# Nanobody variants against a Bacillus sigma factor

The target is a sigma-70 family RNA polymerase sigma factor from Bacillus.

Target sequence: LEQSAISIQQGDIELQNALIEQYKPFVAKTVSSVCNRYIDEKDDEFSIGLIAFNEAIEKYSAEKGNSLLAFAELIIKRKVIDYIRKEARNAPT

Starting nanobody, numbered sequentially: QVQLQESGGGLVQAGGSLRLSCAASGSISGIEAMGWYRQAPGKQREFVAISDDGGPFYAGSVKGRFTISRDNAKNTVYLQMNSLEPEDTAVYYCNVEYDLTNYWGQGTQVTVSA

This is the structural model for those sequences.
């Protein structure tokens, strides 16, 4: 998986698309853990999670010693929490 | 690089309170976020609370009952858990975000009896 991230960073767009599709269940599970509810592909939070997963692939560095999935979990968590917090501030009282 | 020491778990009756603590140590400067997750038997780990530069944020199921706070001088995060219910029974994990890395504690058991 980490080798796939390196190849993607070097411009392998087809691998990038394939990897995103393969890991949609991981993204859904990670987003669900943050939202404390079932998440599927129709949820806005899932789309946020996919964007975050893609960013994790693009920014991954093996030098830090964590796995791509552990790094992706962090990025997804941060982006989804930020999204939910922003939506809560905009909600009617 | 970052070591987490959790404490404060235990057994409590429904309606009771517990306070969890988690101290981060190691070569650290400027922890980005500290928070808590929990995992009940047979369930996936779920978000409880986080404290970051935007302030505290809580899962809906604990909002109003749990309070997260930080002592940045000691790199310590606290979770005050009030009005505990049996459904709060879980292993609670400290989570620290530092230098684009998640660090997790070993977990502390919280058991709420009816």

All structures and changes in binding described here are computed, not measured.

## D to G at position 99, L to S at position 100

With these CDR3 changes, the predicted interface is likely worse than the baseline's, here the starting nanobody's. Binder D99 forms a salt bridge with target K64, while L100 grazes target N66, F71 and L74. The variant gives up a charge and a hydrophobic side chain and cannot be placed reliably, so its contacts are unknown.

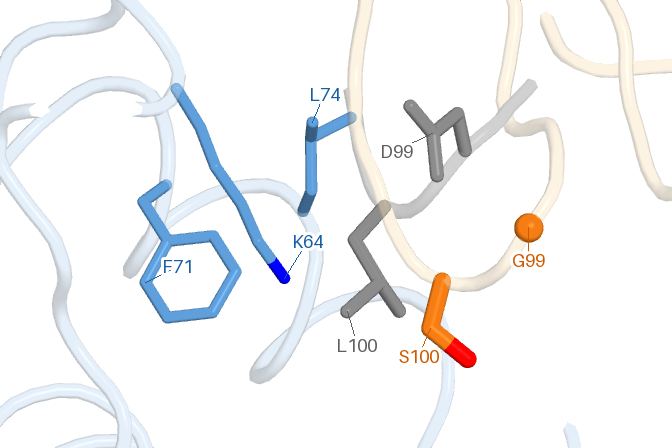
D99G and L100S near target K64, F71 and L74, with old side chains gray, new ones orange and target residues blue. Each close-up shows one of several predicted models, with close polar atoms joined by dashes; some don't hold up in repeat predictions, and the text doesn't count them.

## D to E at position 52, D to G at position 99

This variant is predicted to be strongly affinity-reducing. In the baseline's CDR2, D52 pairs with target R78 and R85 but lies near the like-charged D82. A longer acid may fit that spot poorly, but G99 also removes the K64 bridge, and no dependable model emerges to separate the two.

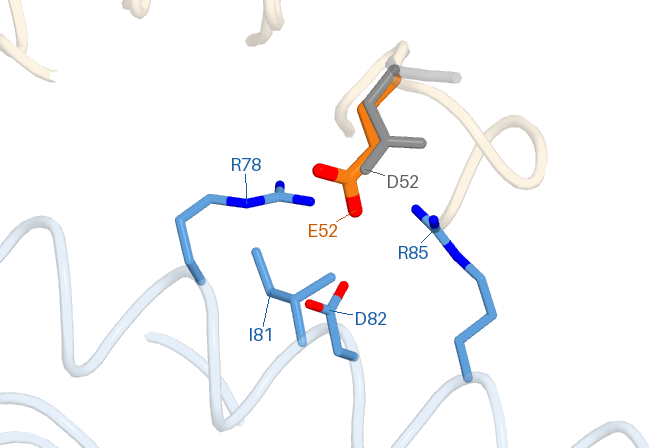
D52E, laid onto the baseline pose, near target R78, D82 and R85.

## L to R at position 100, T to N at position 101

What this CDR3 pair does to predicted binding is strengthen it. Where L100 and T101 only brush the target, R100 lies against target F71, hydrogen-bonds to the K59 backbone and uses its own backbone to bond with N66. Binder N101 also rests on N66. Arginine's length and polar tip plausibly suit this mixed surface. Both changes enter the baseline.

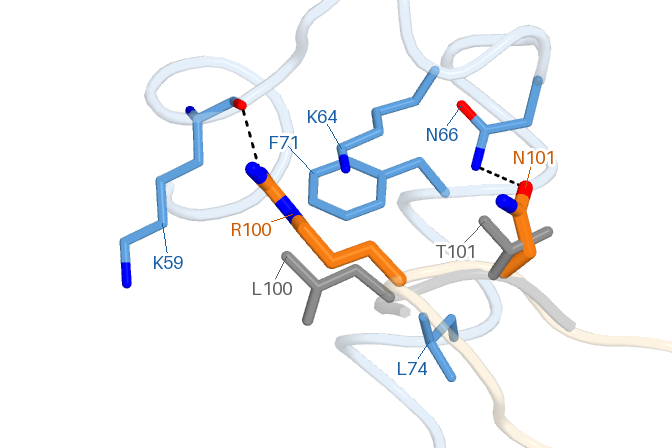
L100R and T101N beside target K59, N66 and F71.

## A to D at position 33, I to V at position 50, D to N at position 99, R to K at position 100

What these changes produce is much weaker predicted binding. In the baseline, A33 in CDR1 skims target R78, I50 in CDR2 packs against target I81, D99 pairs with target K64, and R100 spans target K59 and F71. The variant has no trustworthy pose, so the loss cannot be traced to one change.

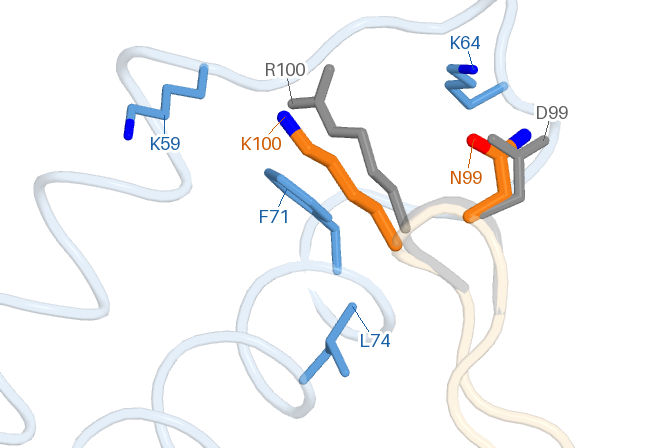
R100K and D99N, laid onto the baseline pose, near target K59, K64 and F71.

## G to K at position 54, Y to E at position 98, D to E at position 99, N to E at position 102

This set seems, in the model, to enhance affinity. In CDR2, K54 adds a salt bridge to target D82 and leans on R85, which glycine hardly reaches. In CDR3, E102 turns a hydrogen bond with target K77 into a salt bridge, despite the nearby E73. Binder E98, at a previously unengaged position, and E99 both make backbone hydrogen bonds to target R78.

The bridges from binder 99 to K64 and from binder D52 to R78 disappear. The new charge pairs may outweigh those losses, though no change is isolated. All four join the baseline.

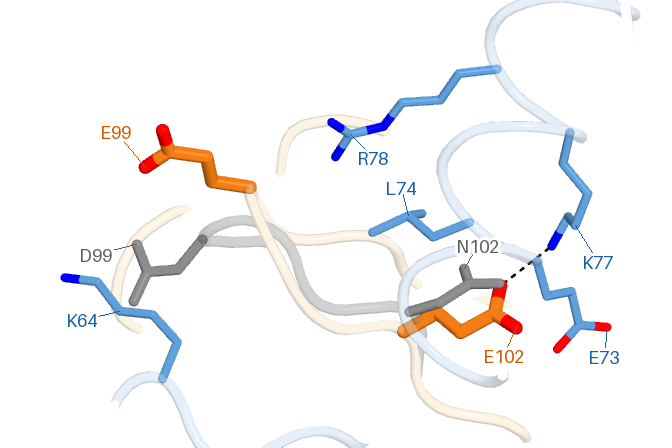
N102E and D99E near target K64, E73, K77 and R78.

## E to Q at positions 98 and 99

What this pair does, basically, is reduce predicted binding. Both glutamates bond to target R78 through the backbone, whereas neither glutamine keeps a stable contact. Glutamine has the same backbone, so the effect may come from loop shape or lost attraction to a basic surface.

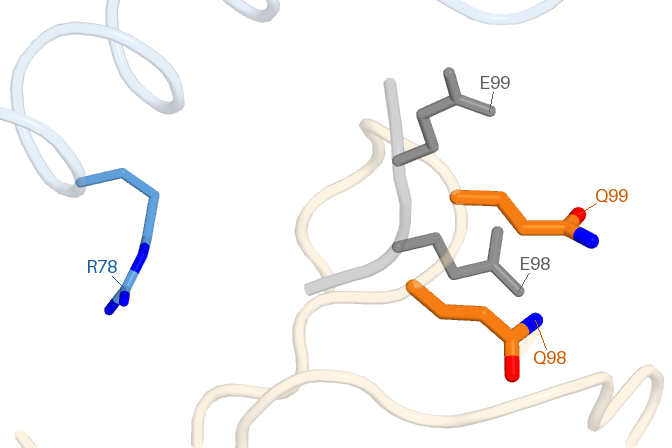
E98Q and E99Q near target R78.

## F to E at position 57, E to P at position 98

The modelled interface is likely worse than the baseline's. F57 in CDR2 covers target I84 and R85, but E57 retains only R85. P98 also loses the backbone bond to target R78, although binder E97 gains one. Uncovering the hydrophobic I84 is a plausible cost.

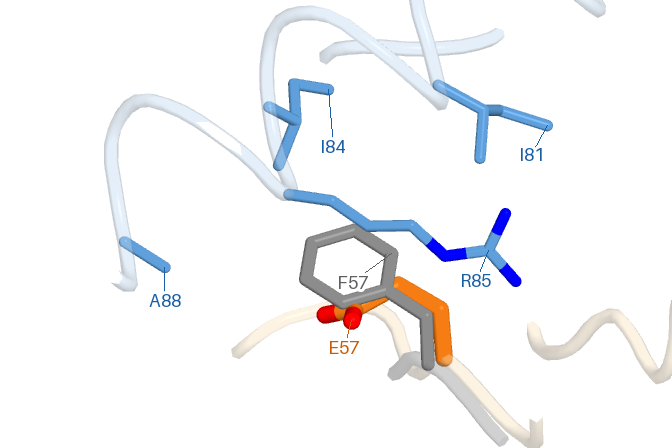
F57E beside target I81, I84 and R85.

## R to Y at position 100, E to N at position 102

This variant is predicted to be about affinity-neutral. Y100 preserves arginine's contacts with target K64, F71 and N66, losing only the K59 bond. N102 trades the salt bridge with target K77 for hydrogen bonds to both K77 and E73. The exchanges may be even or may cancel, and the baseline stays.

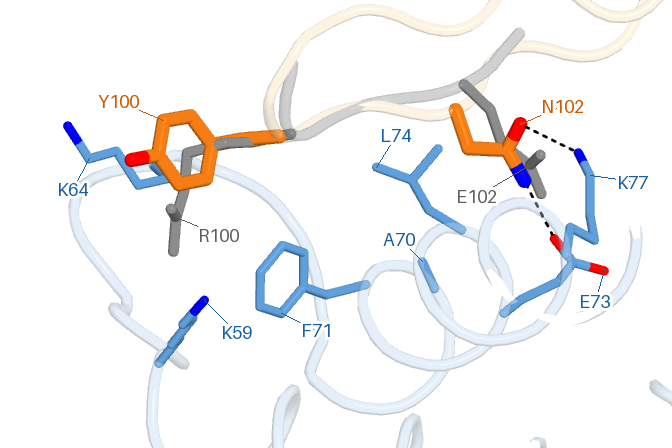
R100Y and E102N among target K64, F71, E73 and K77.

## K to G at position 54, N to T at position 101

What these two reversions do to computed binding is weaken it. G54 forfeits the bridge to target D82, and T101 the hydrogen bond to target N66. Either loss could matter, as could the vanished bond from binder E98 to target R78.

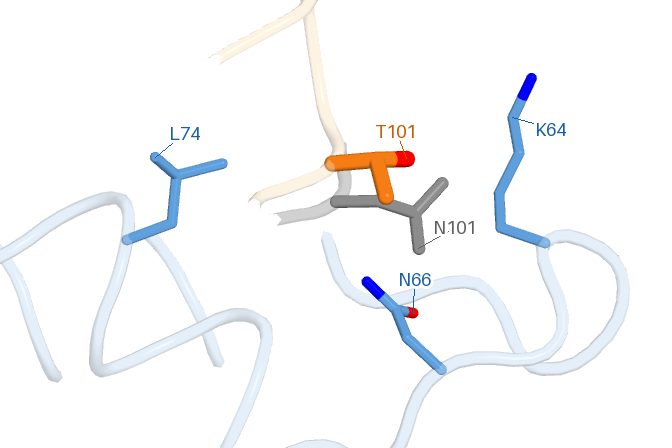
N101T near target K64, N66 and L74.

## G to D at position 55, R to G at position 100

What this pair produces is far weaker predicted binding. D55 in CDR2, like the glycine it replaces, scarcely meets target R85. G100 loses the packing against target K64 and F71 and the bonds to K59 and N66. That emptied patch is the likelier cause, though it is not tested alone.

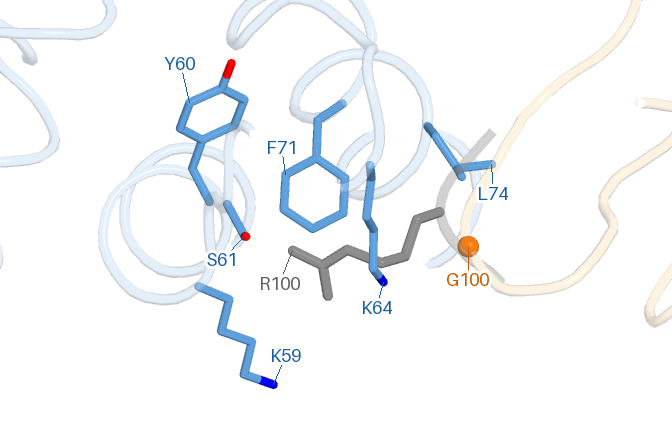
R100G near target K59, K64 and F71.

## E to D at position 98, E to I at position 99

These changes seem to leave predicted affinity roughly intact, and the baseline is kept. Both backbone bonds to target R78 give way to glancing contact with L74. Those bonds therefore look dispensable, and the contacts do not explain why the glutamine pair fares worse.

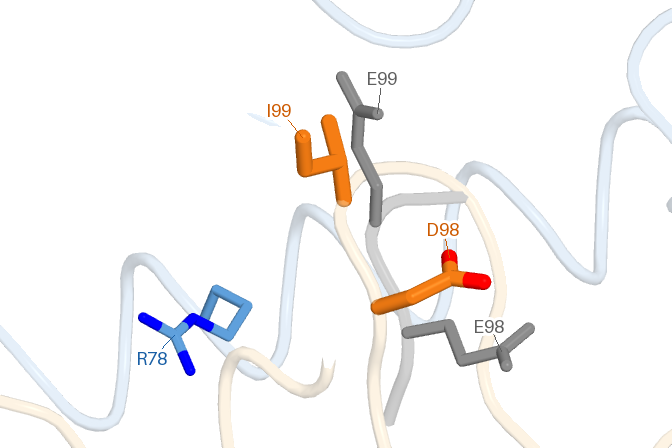
E98D and E99I near target R78.

## R to S at position 100, E to D at position 102

What this variant does, basically, is lower expected binding. S100 hydrogen-bonds to target K64 and keeps the backbone bond to N66, but no longer reaches F71 or K59. D102 preserves the bridge to target K77, so suspicion falls mainly on the small side chain at 100.

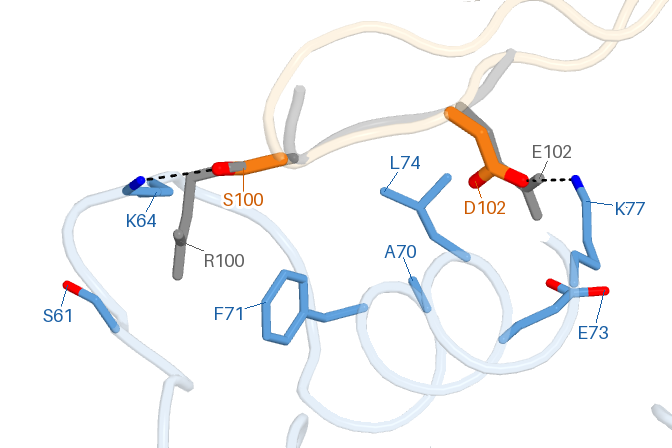
R100S and E102D near target K64, F71 and K77.

## R to Y at position 100, N to H at position 101

The predicted interface is likely better than the baseline's. Y100 again gives up the bond to target K59 while holding K64, F71 and N66. H101 replaces asparagine's hydrogen bond to N66 with one to the K64 backbone, and its ring lies against both residues. Since tyrosine appears earlier in a neutral variant, histidine may supply the gain, alone or with its neighbor. Both are carried forward.

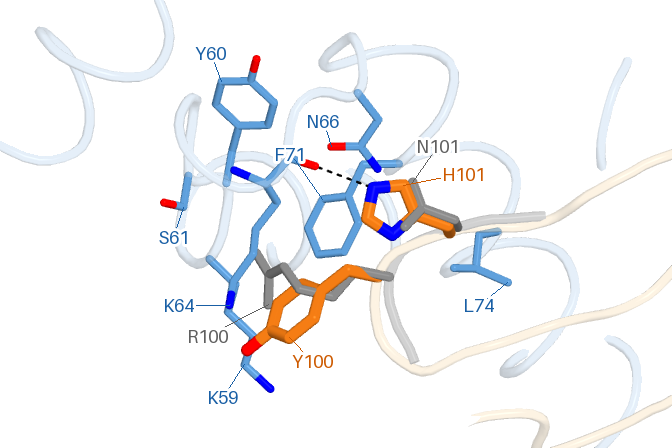
R100Y and N101H against target K64, N66 and F71.

## F to T at position 57, E to M at position 97

This variant is computed to be affinity-reducing. T57 still touches target I84 and R85 and adds I81. In CDR3, M97 maintains packing but cannot make glutamate's salt bridges to target K77 and R78, which probably matters between two basic residues. The bonds from binder R45, D52 and N95 to target S33, R85 and K77, respectively, also go.

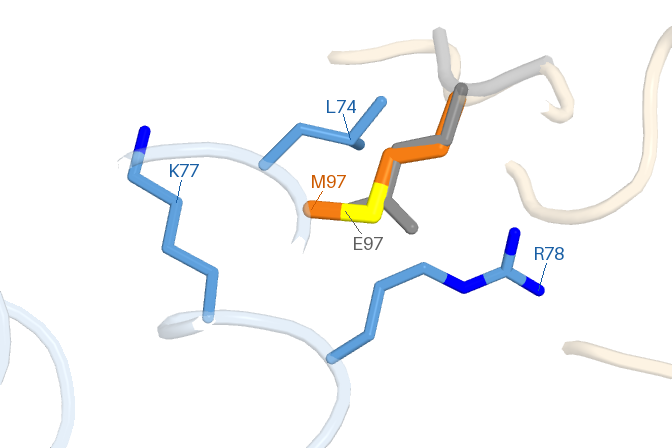
E97M beside target L74, K77 and R78.

## G to Y at position 55, N to D at position 95

What this pair does to modelled binding is weaken it. Y55 gains a backbone bond to target R85 and rests on R89. At the base of CDR3, D95 upgrades a hydrogen bond with target K77 to a salt bridge. These apparent gains do not explain the result, although binder E97 loses its packing on R78 and binder K54 now sits near the like-charged R85.

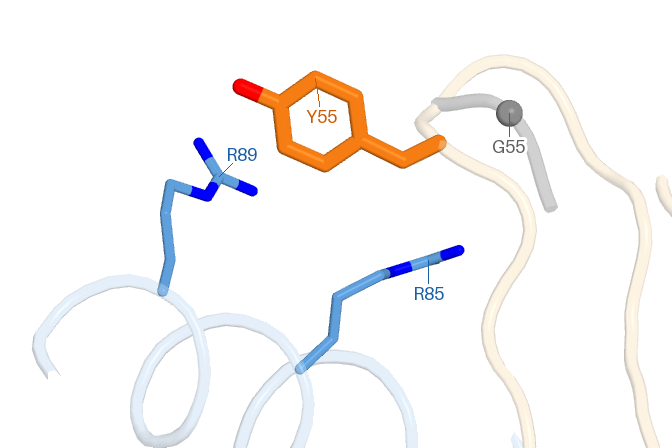
G55Y near target R85 and R89.

## E to D at position 99, E to Q at position 102

What these changes produce is weaker predicted binding. E99 has only slight contacts in this baseline, and D99 restores the bridge to target K64. Q102 exchanges the bridge to target K77 for hydrogen bonds with K77 and E73. Lost charge may be the cost, but asparagine bonds similarly in a neutral variant, so this is uncertain.

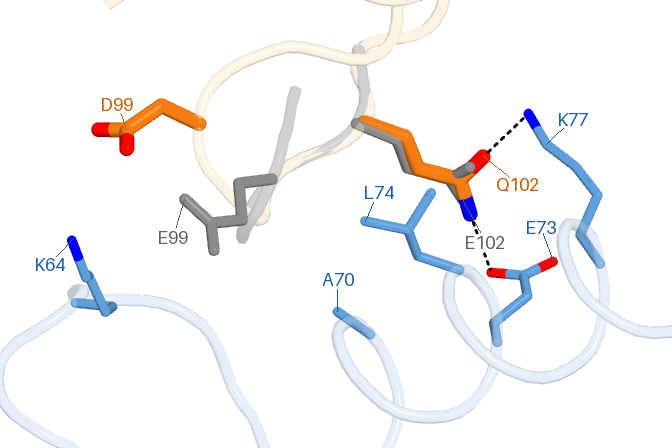
E102Q and E99D near target K64, E73 and K77.

## K to E at position 54, E to D at positions 98 and 99, H to T at position 101

This combination seems, by prediction, to diminish affinity. E54 pairs with target R85 and R89 but faces the like-charged D82, lysine's former partner. D98 drifts out of contact, and D99 bridges to target K64. T101 loses histidine's hold on K64 and N66, while binder Y100 comes off K64 and F71. The added salt bridges apparently do not compensate.

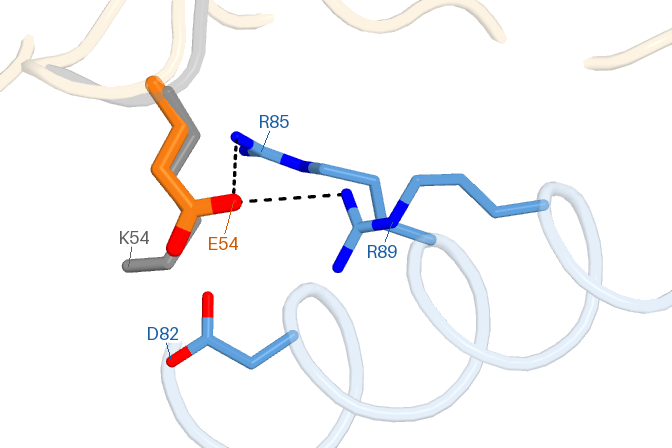
K54E among target D82, R85 and R89.

## F to Y at position 57, N to D at position 95, E to R at position 98, E to L at position 102

What this set does, basically, is cut predicted binding sharply. The nanobody shifts on the target, and Y57 keeps target I84 but loses R85. D95, R98 and L102 make no lasting contact, ending the bonds from positions 95 and 102 to target K77. Framework Q44 also lets go of target S32. Removing two acids and adding an arginine near a basic helix may contribute.

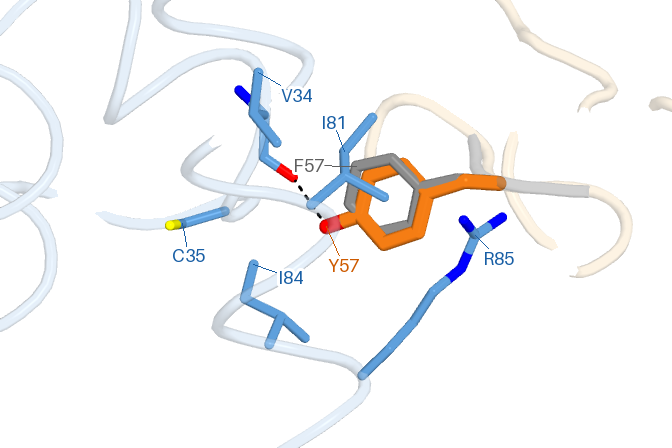
F57Y, with the baseline binder laid onto the new pose, near target I81, I84 and R85.

## The final design and what the target favors

The best design is the baseline that acquires Y100 and H101. It also differs from the start by K54, E98, E99 and E102, and is predicted to bind far better, with a confidently modelled interface.

Final sequence: QVQLQESGGGLVQAGGSLRLSCAASGSISGIEAMGWYRQAPGKQREFVAISDDKGPFYAGSVKGRFTISRDNAKNTVYLQMNSLEPEDTAVYYCNVEEEYHEYWGQGTQVTVSA

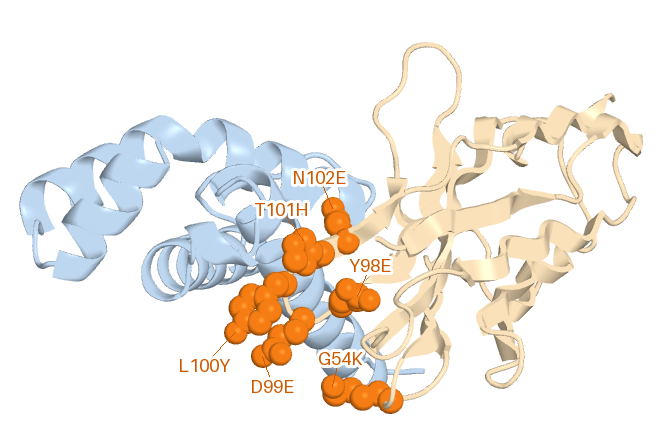
The final complex, with the target pale blue, the binder pale orange and side chains that differ from the start as orange spheres.

The predictions favor acidic and polar partners for the target's basic helix: binder E32 at R78, E97 at K77 and R78, N95 and E102 at K77, and D52 at R85. Target D82 is the exception, matched by binder K54. Hydrophobic binder F47, I50 and F57 cover target I81 and I84. Framework residues 44 to 47 grip the target from S32 to N36, though no variant changes them.

At target K64, N66 and F71, the predictions favor a large side chain at binder 100, tyrosine or arginine, beside a hydrogen-bonding one at 101, with histidine in the best design. Positions 98 and 99 tolerate some changes but not all. With the caveat that every variant combines changes, the models argue against glycine or serine at 100, removing the acid at 97, replacing F57, and assuming that another salt bridge means tighter binding.